# Mutating a minibinder against secoisolariciresinol dehydrogenase

The target was secoisolariciresinol dehydrogenase from Mesangiospermae.

Target sequence: MSKFEGKVAIVTGGASGIGEATARLFANHGVKLVVIADINDDLGHKVATSIGIKQCSYFHCDVSDEDQVKSMVDYTVQKFGHLDIMFSNAGIINPHQNIVDLDLFAAKRLLATNVFGNLACVKHATRVMIEGGNKGSIVCTGSIAASSGQEKFFDYSISKHAILGLVRATSRELGSHGIRINCVSPGALSTPLARDVLEMDTEMIEKIFSPLTCLTGSVLKTNNIADAVIFLASDESAFVTGQNLVVDGGYLSC

Starting binder, 86 residues: DEVNADGLTRAQRNARKRKILKKAKAEVLKENFQRLVAEKLPEIIGDQDPKDMTPEQREAFGKAVAELKALRKRQYDLALASQNLF

Backbone model:
């Protein structure tokens, strides 16, 4: 019996990076259906087709718009029967600015996606899980920026602290309904967001940042994060809730 | 300050990581800059001898190199700013 047999999952930010890797792993582990949600329709359709339309459906969703999040979640339940797993992974990052130059308009847009989009995903996933009478697992993408102090990218750092706060604040209420909620916090890795904001390719990012970890000779990849999400989404983590699972090769510890 | 298995405080561990990052980004960014400059030259002059560049080709190459120097500087500063970002 496969790990996710009969399970229905949503992955926001599923058209690329960690979200794409995670959606592929859900399919590889026998998920009934994974809905990938994104704003990049071309990439999203390519990913869904590549995984296979029997196991993957694409849904256009800007998570900063609660109506779209509600529609995404309602569509999933209407079409596939229920929702068991929400991976709230969609996020953006703004270019770094010194604090005196910080563009608060851009910062508000970032918080609308990273914080309020995450809240909307948790709100509506919880709603349909309760309505359906099923237990569930919610995983939110944090960052090592959620728990470290030496940050630039001030708006991004604030948003990732808020995501960890969301997980901790909601876990008791969700637990009373049999719903687990956890955060996965990646270390530095090459994703489209990282490549764009750093103006670097994968090789550069990996050579620059991999020496900072404790795992000598290893490079953090999107599949390493996806593996952690799979664990938190599965019944193997049935007693794990309210937690921040840091996947950084020991960077914060060493 | 709590120490790790190596007997280092948090401040000492952060200082060590900054040194490692400084070395790694200097090496990687230098190599990338040299590669990009080497790629730009034939885009402008093809197989032509660099000694035979026209004034227009010299100006175009100089502007391209200046842009690559600016990119390297941005990447250097961004790498430092982002060490705890992801």
């Amino acid at each position: 019996m496969s790990k996710f047999e009969g399970k229905v999952a949503i992955v926001t930010g599923g058209a690329s990076g960690i979200g794409e890797a995670t959606a592929r792993l859900f399919a590889n582990h026998g998920v009934k259906l994974v809905v990938i949600a994104d704003i990049n329709d071309d990439l999203g359709h390519k990913v869904a087709t590549s995984i296979g339309i029997k196991q993957c459906s694409y849904f256009h969703c800007d998570v900063s718009d609660e109506d779209q999040v509600k529609s995404m979640v309602d569509y999933t339940v209407q079409k596939f029967g229920h929702l068991d797993i929400m991976f709230s992974n969609a996020g953006i990052i703004n270019p770094h600015q010194n604090i005196v130059d910080l563009d608060l308009f851009a910062a508000k847009r970032l918080l609308a996606t990273n914080v309020f989009g995450n809240l909307a995903c948790v709100k509506h996933a919880t709603r349909v899980m309760i309505e359906g009478g099923n237990k569930g697992s919610i995983v939110c993408t944090g960052s090592i920026a959620a728990s470290s102090g030496q940050e630039k990218f001030f708006d991004y750092s604030i948003s990732k602290h808020a995501i960890l706060g969301l997980v901790r604040a909601t876990s008791r209420e969700l637990g009373s309904h049999g719903i687990r909620i956890n955060c996965v916090s990646p270390g530095a890795l090459s994703t489209p967001l990282a490549r764009d904001v750093l103006e670097m390719d994968t090789e550069m990012i990996e050579k620059i940042f991999s020496p900072l970890t404790c795992l000598t000779g290893s490079v953090l990849k999107t599949n390493n994060i996806a593996d952690a999400v799979i664990f938190l989404a599965s019944d193997e983590s049935a007693f794990v809730t309210g937690q921040n699972l840091v996947v950084d090769g020991g960077y914060l510890s060493c | 300050d709590e120490v790790n298995a190596d007997g280092l405080t948090r401040a000492q561990r952060n200082a060590r990581k900054r040194k490692i990052l400084k070395k790694a980004k200097a090496e990687v960014l230098k190599e990338n800059f040299q590669r990009l400059v080497a790629e730009k030259l034939p885009e402008i002059i093809g197989d032509q001898d660099p000694k035979d560049m026209t004034p227009e080709q010299r100006e175009a190459f100089g502007k391209a190199v200046a842009e690559l120097k600016a990119l390297r500087k941005r990447q250097y500063d961004l790498a430092l700013a982002s060490q705890n970002l992801f």

Every structure and outcome below is a model's prediction, and none was measured at the bench.

## Round 1: Asn84Ala

Asn84Ala, in the binder's C-terminal loop, was predicted to preserve engagement with the target. The asparagine had hydrogen-bonded to and rested against target Tyr251, and its backbone had paired with that of Ala145. Alanine gave up these contacts and settled against target Ile144 and Gln150, which perhaps compensated. The starting design remained the incumbent.

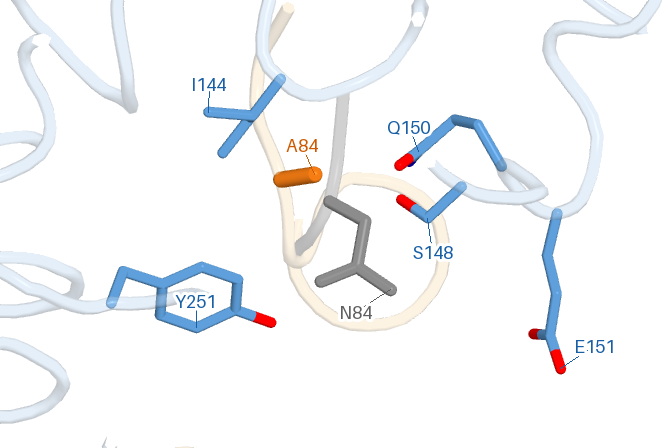
Asn84Ala, with the old side chain in gray, the new one in orange, and target Ile144, Ser148, Gln150, Glu151 and Tyr251 in blue. These views use one predicted model apiece and draw its polar contacts as dashes; some don't hold up in repeat predictions, and the text doesn't count them.

## Round 2: Leu85Gly

With Leu85Gly engineered into the same loop, the target was predicted to find the binder a tighter partner. Leucine had lain against target Ile93, Phe153 and Tyr156, with a backbone hydrogen bond to Ser143. Glycine kept none of this, bonding through its backbone to target Gln150.

Binder Asn84 stopped leaning on target Tyr251, but binder Leu78 reached target His96, and binder Ala81 and Phe86 both reached target Phe153. Glycine allows backbone angles that other residues resist, so it may have let the tail seat its neighbors better. This design became the incumbent.

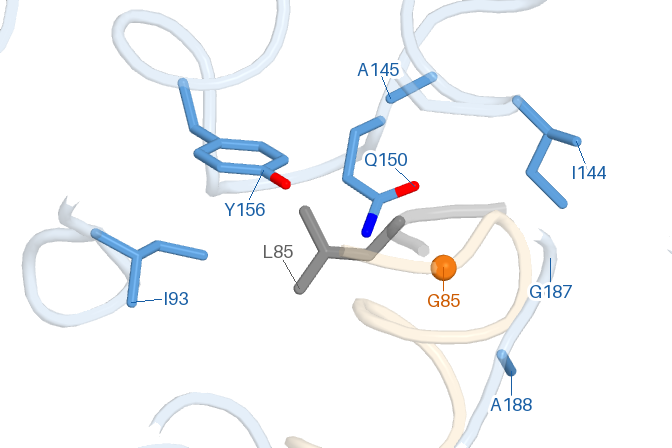
Leu85Gly, shown with target Ile93, Ile144, Ala145, Gln150, Tyr156, Gly187 and Ala188.

## Round 3: Asn84Tyr

Checked in silico, Asn84Tyr looked like a downgrade. In the incumbent, this loop asparagine hydrogen-bonded to target Tyr251 and to the backbones of Ala145 and Gly149. Tyrosine exchanged those bonds for contact with target Ser148, Gly149, Gln150 and Tyr251. Since alanine had been tolerated earlier, the ring may have been too bulky, or the bonds may have mattered more beside Gly85. Asn84 stayed.

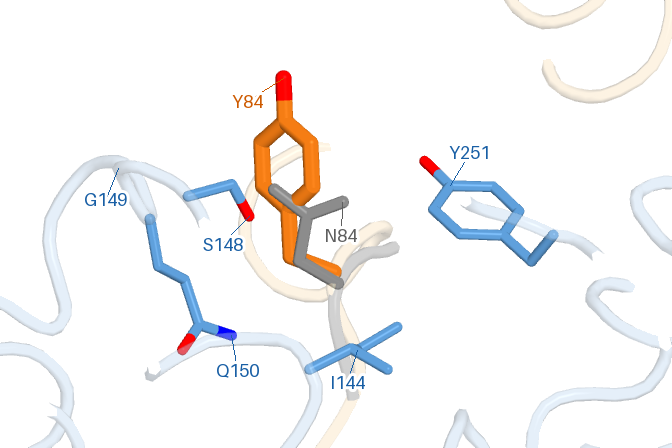
Asn84Tyr among target Ile144, Ser148, Gly149, Gln150 and Tyr251.

## Round 4: Asn84Leu

With Asn84Leu, predicted binding came out far weaker than for the incumbent. Leucine lost the same hydrogen bonds and only grazed target Ile144, Gln150, Gly187 and Ala188. Binder Gly85 switched its backbone bonding from target Gln150 to Ser143 and Tyr156. Farther away, binder Lys25 left target Ile208, while binder Gln75 gained contact with target Glu199.

Leucine fared worse than the larger tyrosine, so size alone was not the explanation. It probably displaced the tail while offering little contact in return, and it was dropped.

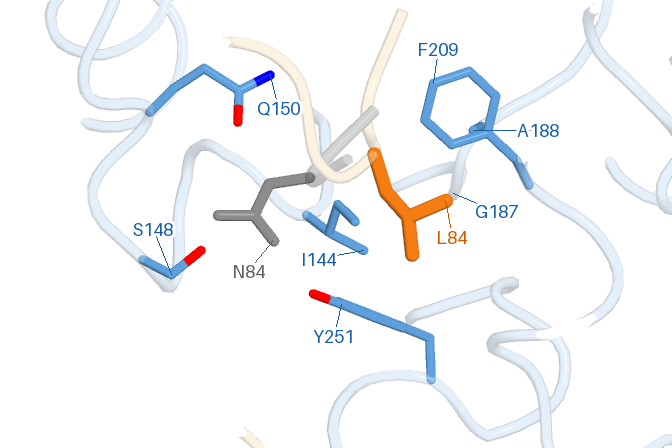
Asn84Leu, with target Ile144, Ser148, Gln150, Gly187, Ala188, Phe209 and Tyr251.

## Round 5: Arg74Asn

Taking on Arg74Asn in helix 2 was predicted to impair the binder's engagement. Arginine had formed a salt bridge with target Glu199, whereas the shorter, neutral asparagine made only a hydrogen bond to it. Binder Leu78 gained contact with target Phe153, but that apparently did not make up for the lost charge pairing. Arg74 was retained.

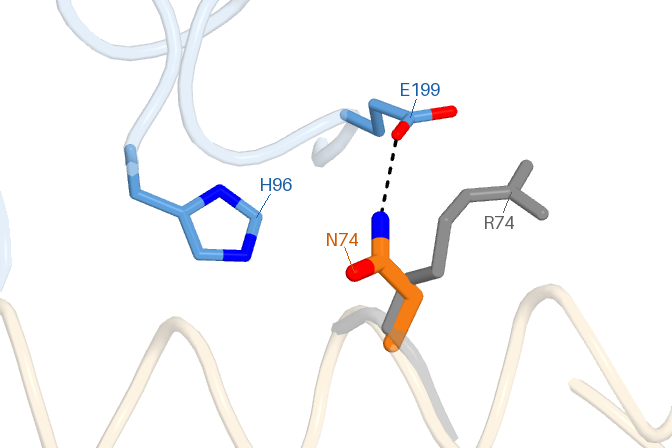
Arg74Asn beside target His96 and Glu199.

## Round 6: Ala79Met

Engineering Ala79Met into helix 2 made the binder a looser partner in the model. Alanine had sat at the fringe of target Leu198, Met200, Ile208 and Phe209. Methionine reached Ile208, but binder Lys25 lost its own contact with that residue, and binder Phe86 gained a backbone hydrogen bond to target Ser143. The longer side chain may have crowded a spot that helix 1 already served. Ala79 stayed.

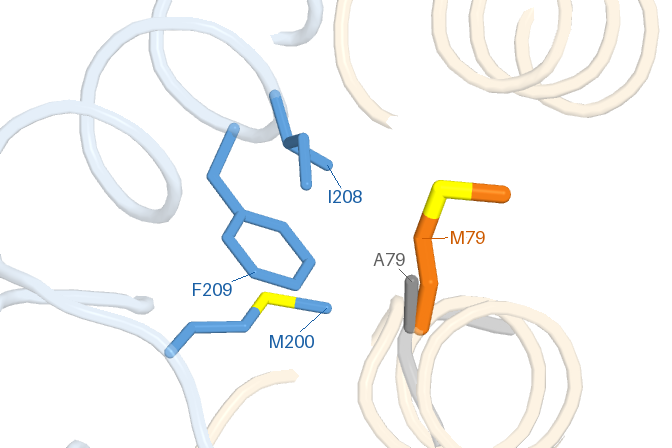
Ala79Met facing target Met200, Ile208 and Phe209.

## Round 7: Gln83Met

In silico, Gln83Met in the C-terminal loop looked like a large downgrade. Glutamine had only brushed target Ile144, Phe209, Leu212 and Tyr251, and methionine made a backbone hydrogen bond to Tyr251, so the local contacts did not explain the result.

Elsewhere, binder Leu21, Lys25 and Leu71 lost their contacts with target Leu212, Ile208 and Glu199, respectively. Binder Asn4 and Arg16 gained hydrogen bonds to the backbones of target Ser253 and Cys254, while binder Glu31 came close to the like-charged target Glu203. This suggested that the whole binder had shifted into a poorer fit. Gln83 was kept.

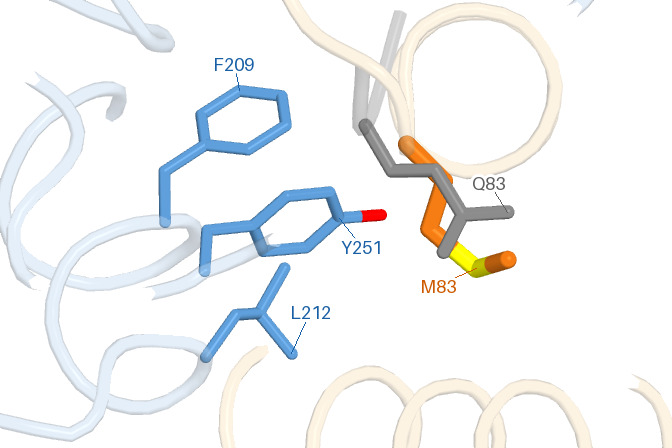
Gln83Met near target Phe209, Leu212 and Tyr251.

## Round 8: Leu71Lys

With Leu71Lys in helix 2, computed binding was weaker than the incumbent's. Leucine had rested against target Glu199. A lysine near a glutamate might seem attractive, but this one formed no salt bridge and hardly reached it. The change likely sacrificed a snug contact for a flexible charge with no firm partner, and Leu71 stayed.

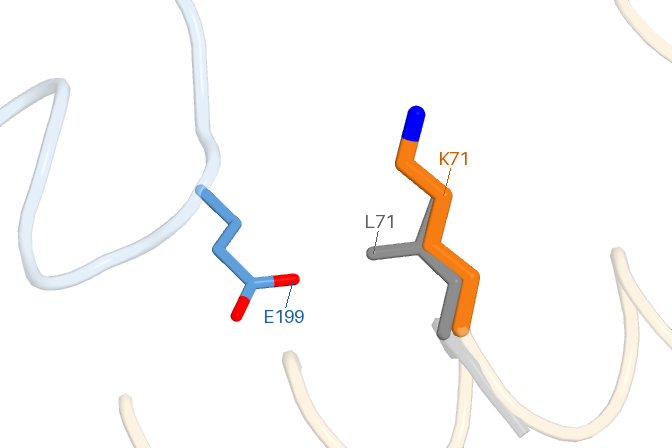
Leu71Lys next to target Glu199.

## Round 9: Lys25Ala

Adopting Lys25Ala in helix 1 was predicted to enhance engagement. Both residues touched target Ile208, so a methyl group sufficed for that contact. Across the binder, Ser82 gained contact with target Phe209 and Gln83 gained a hydrogen bond to target Tyr251. Removing a long, charged side chain from a hydrophobic surface plausibly allowed a closer fit, and alanine also favors helices. This design, carrying Gly85 and Ala25, became the incumbent.

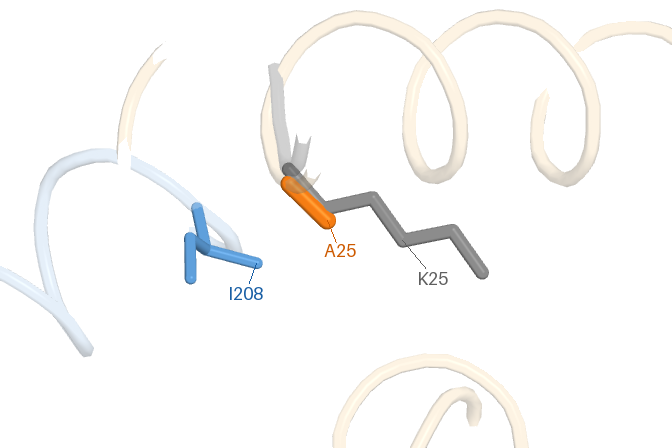
Lys25Ala against target Ile208.

## Round 10: Ser82Ala

With Ser82Ala at the end of helix 2, the target was expected to find the binder an essentially unchanged partner. Serine had lain against target Phe209, while alanine only skimmed it, along with Gln150, Phe153 and Leu198. The hydroxyl seemed to contribute little, and the incumbent stood.

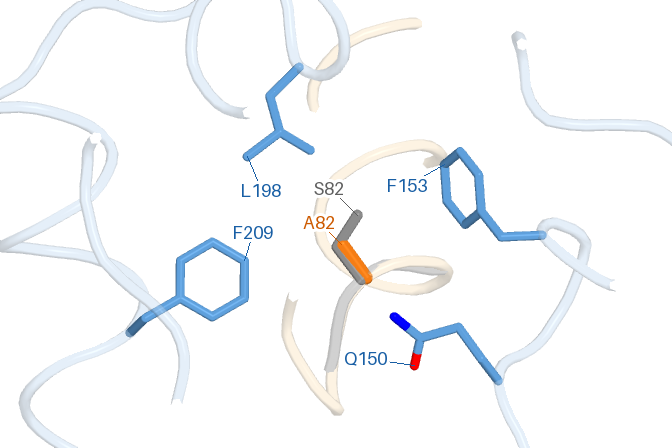
Ser82Ala, with target Gln150, Phe153, Leu198 and Phe209.

## Round 11: Pro42Lys

Checked computationally, Pro42Lys in helix 1 looked like a wash. Neither residue held a lasting contact with the target, which probably explained why so different a side chain mattered so little. Pro42 remained.

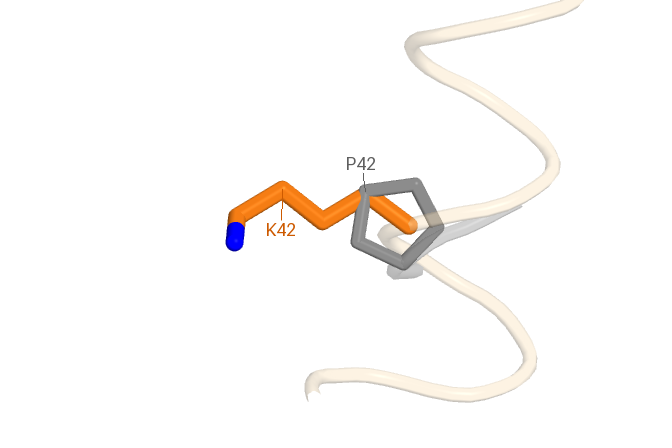
Pro42Lys, with no target residue close enough to be drawn.

## Round 12: Ile20Tyr

With Ile20Tyr in helix 1, modelled binding fell below the incumbent's. Isoleucine had nestled against target Pro211 and Leu212, but tyrosine kept only a glancing contact with Leu212. Binder Lys17 also stopped resting on target Cys254, and binder Gln83 lost its hydrogen bond to target Tyr251. This patch appeared to suit a compact aliphatic group better than a long aromatic one. Ile20 stayed.

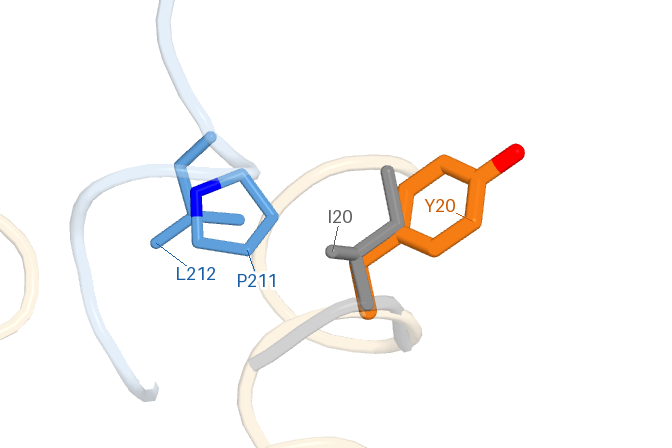
Ile20Tyr beside target Pro211 and Leu212.

## Round 13: Asp6Glu

Taking on Asp6Glu, in the binder's N-terminal loop, was predicted to leave engagement about the same. The mutation kept the negative charge, and neither residue engaged the target steadily. Binder Asn84 lost a hydrogen bond to target Ser148 at no evident cost. The incumbent was unchanged.

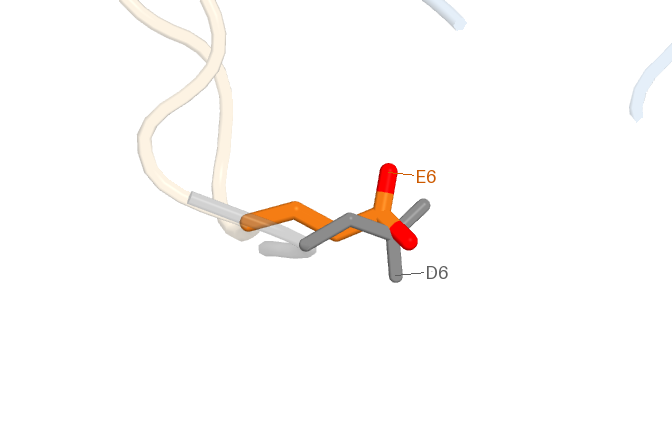
Asp6Glu, with no target residue near enough to appear.

## Round 14: Leu41Arg

Engineering Leu41Arg into helix 1 gave a partner predicted to be neither tighter nor looser. Neither side chain had a stable contact with the target, so the added charge presumably had nothing there to attract or repel. Leu41 was kept.

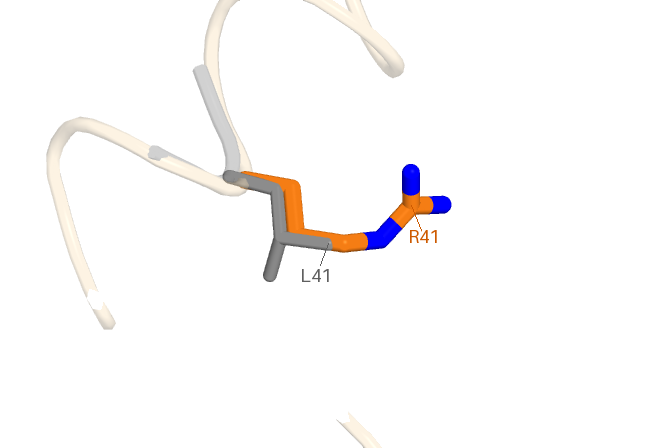
Leu41Arg, with no target residue within drawing range.

## Round 15: Glu27Val

In silico, Glu27Val in helix 1 looked like an even trade. Although nearby binder Val28 lay at the interface, neither glutamate nor valine at position 27 made steady contact with the target. The extra hydrophobic surface apparently went unused, and Glu27 stayed.

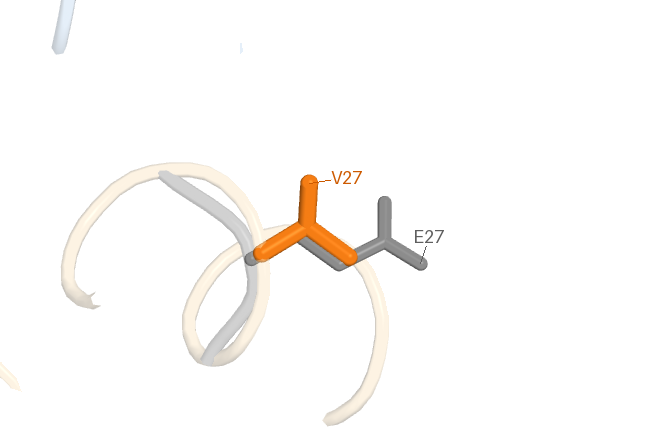
Glu27Val, with no target residue close enough to show.

## What the predictions favor

The best design was the incumbent from round 9, carrying Leu85Gly and Lys25Ala. It was predicted to bind better than the starting design, with a confidently modelled interface.

Final sequence: DEVNADGLTRAQRNARKRKILKKAAAEVLKENFQRLVAEKLPEIIGDQDPKDMTPEQREAFGKAVAELKALRKRQYDLALASQNGF

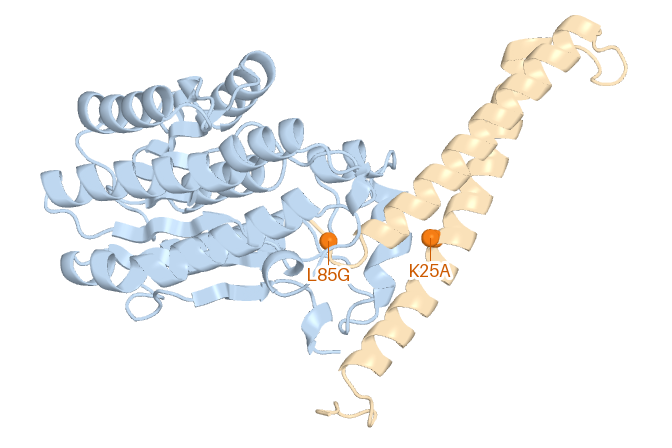
The final complex, with the target in pale blue, the binder in pale orange and the changes at positions 25 and 85 as orange spheres.

On helix 1, the predictions favored compact nonpolar side chains. Binder Ile20, Leu21, Ala24, Ala25 and Val28 covered the target helix bearing Met204, Ile208, Phe209, Pro211 and Leu212. Binder Lys17 hydrogen-bonded to the backbones of target Tyr251 and Cys254, and binder Arg18 paired with target Glu151. Of these binder positions, only 20 and 25 were varied.

On helix 2, target Glu199 was best served by a salt bridge from binder Arg74 and close contact from Leu71. Small residues suited binder positions 79 and 82.

In the tail, the predictions favored Gln83, a small residue such as asparagine at 84, and glycine at 85. Binder Phe86, never mutated, ended up against target Leu193, Ala194, Val197 and Leu198, and also against Ile93, Phe153 and Tyr156, which binder Leu85 had originally covered.

The substitutions tried at binder positions 6, 27, 41 and 42 made little predicted difference. The models argued against tyrosine at 20, lysine at 25 or 71, losing the charge at 74, methionine at 79, tyrosine at 84 and leucine at 85, and most strongly against methionine at 83 and leucine at 84.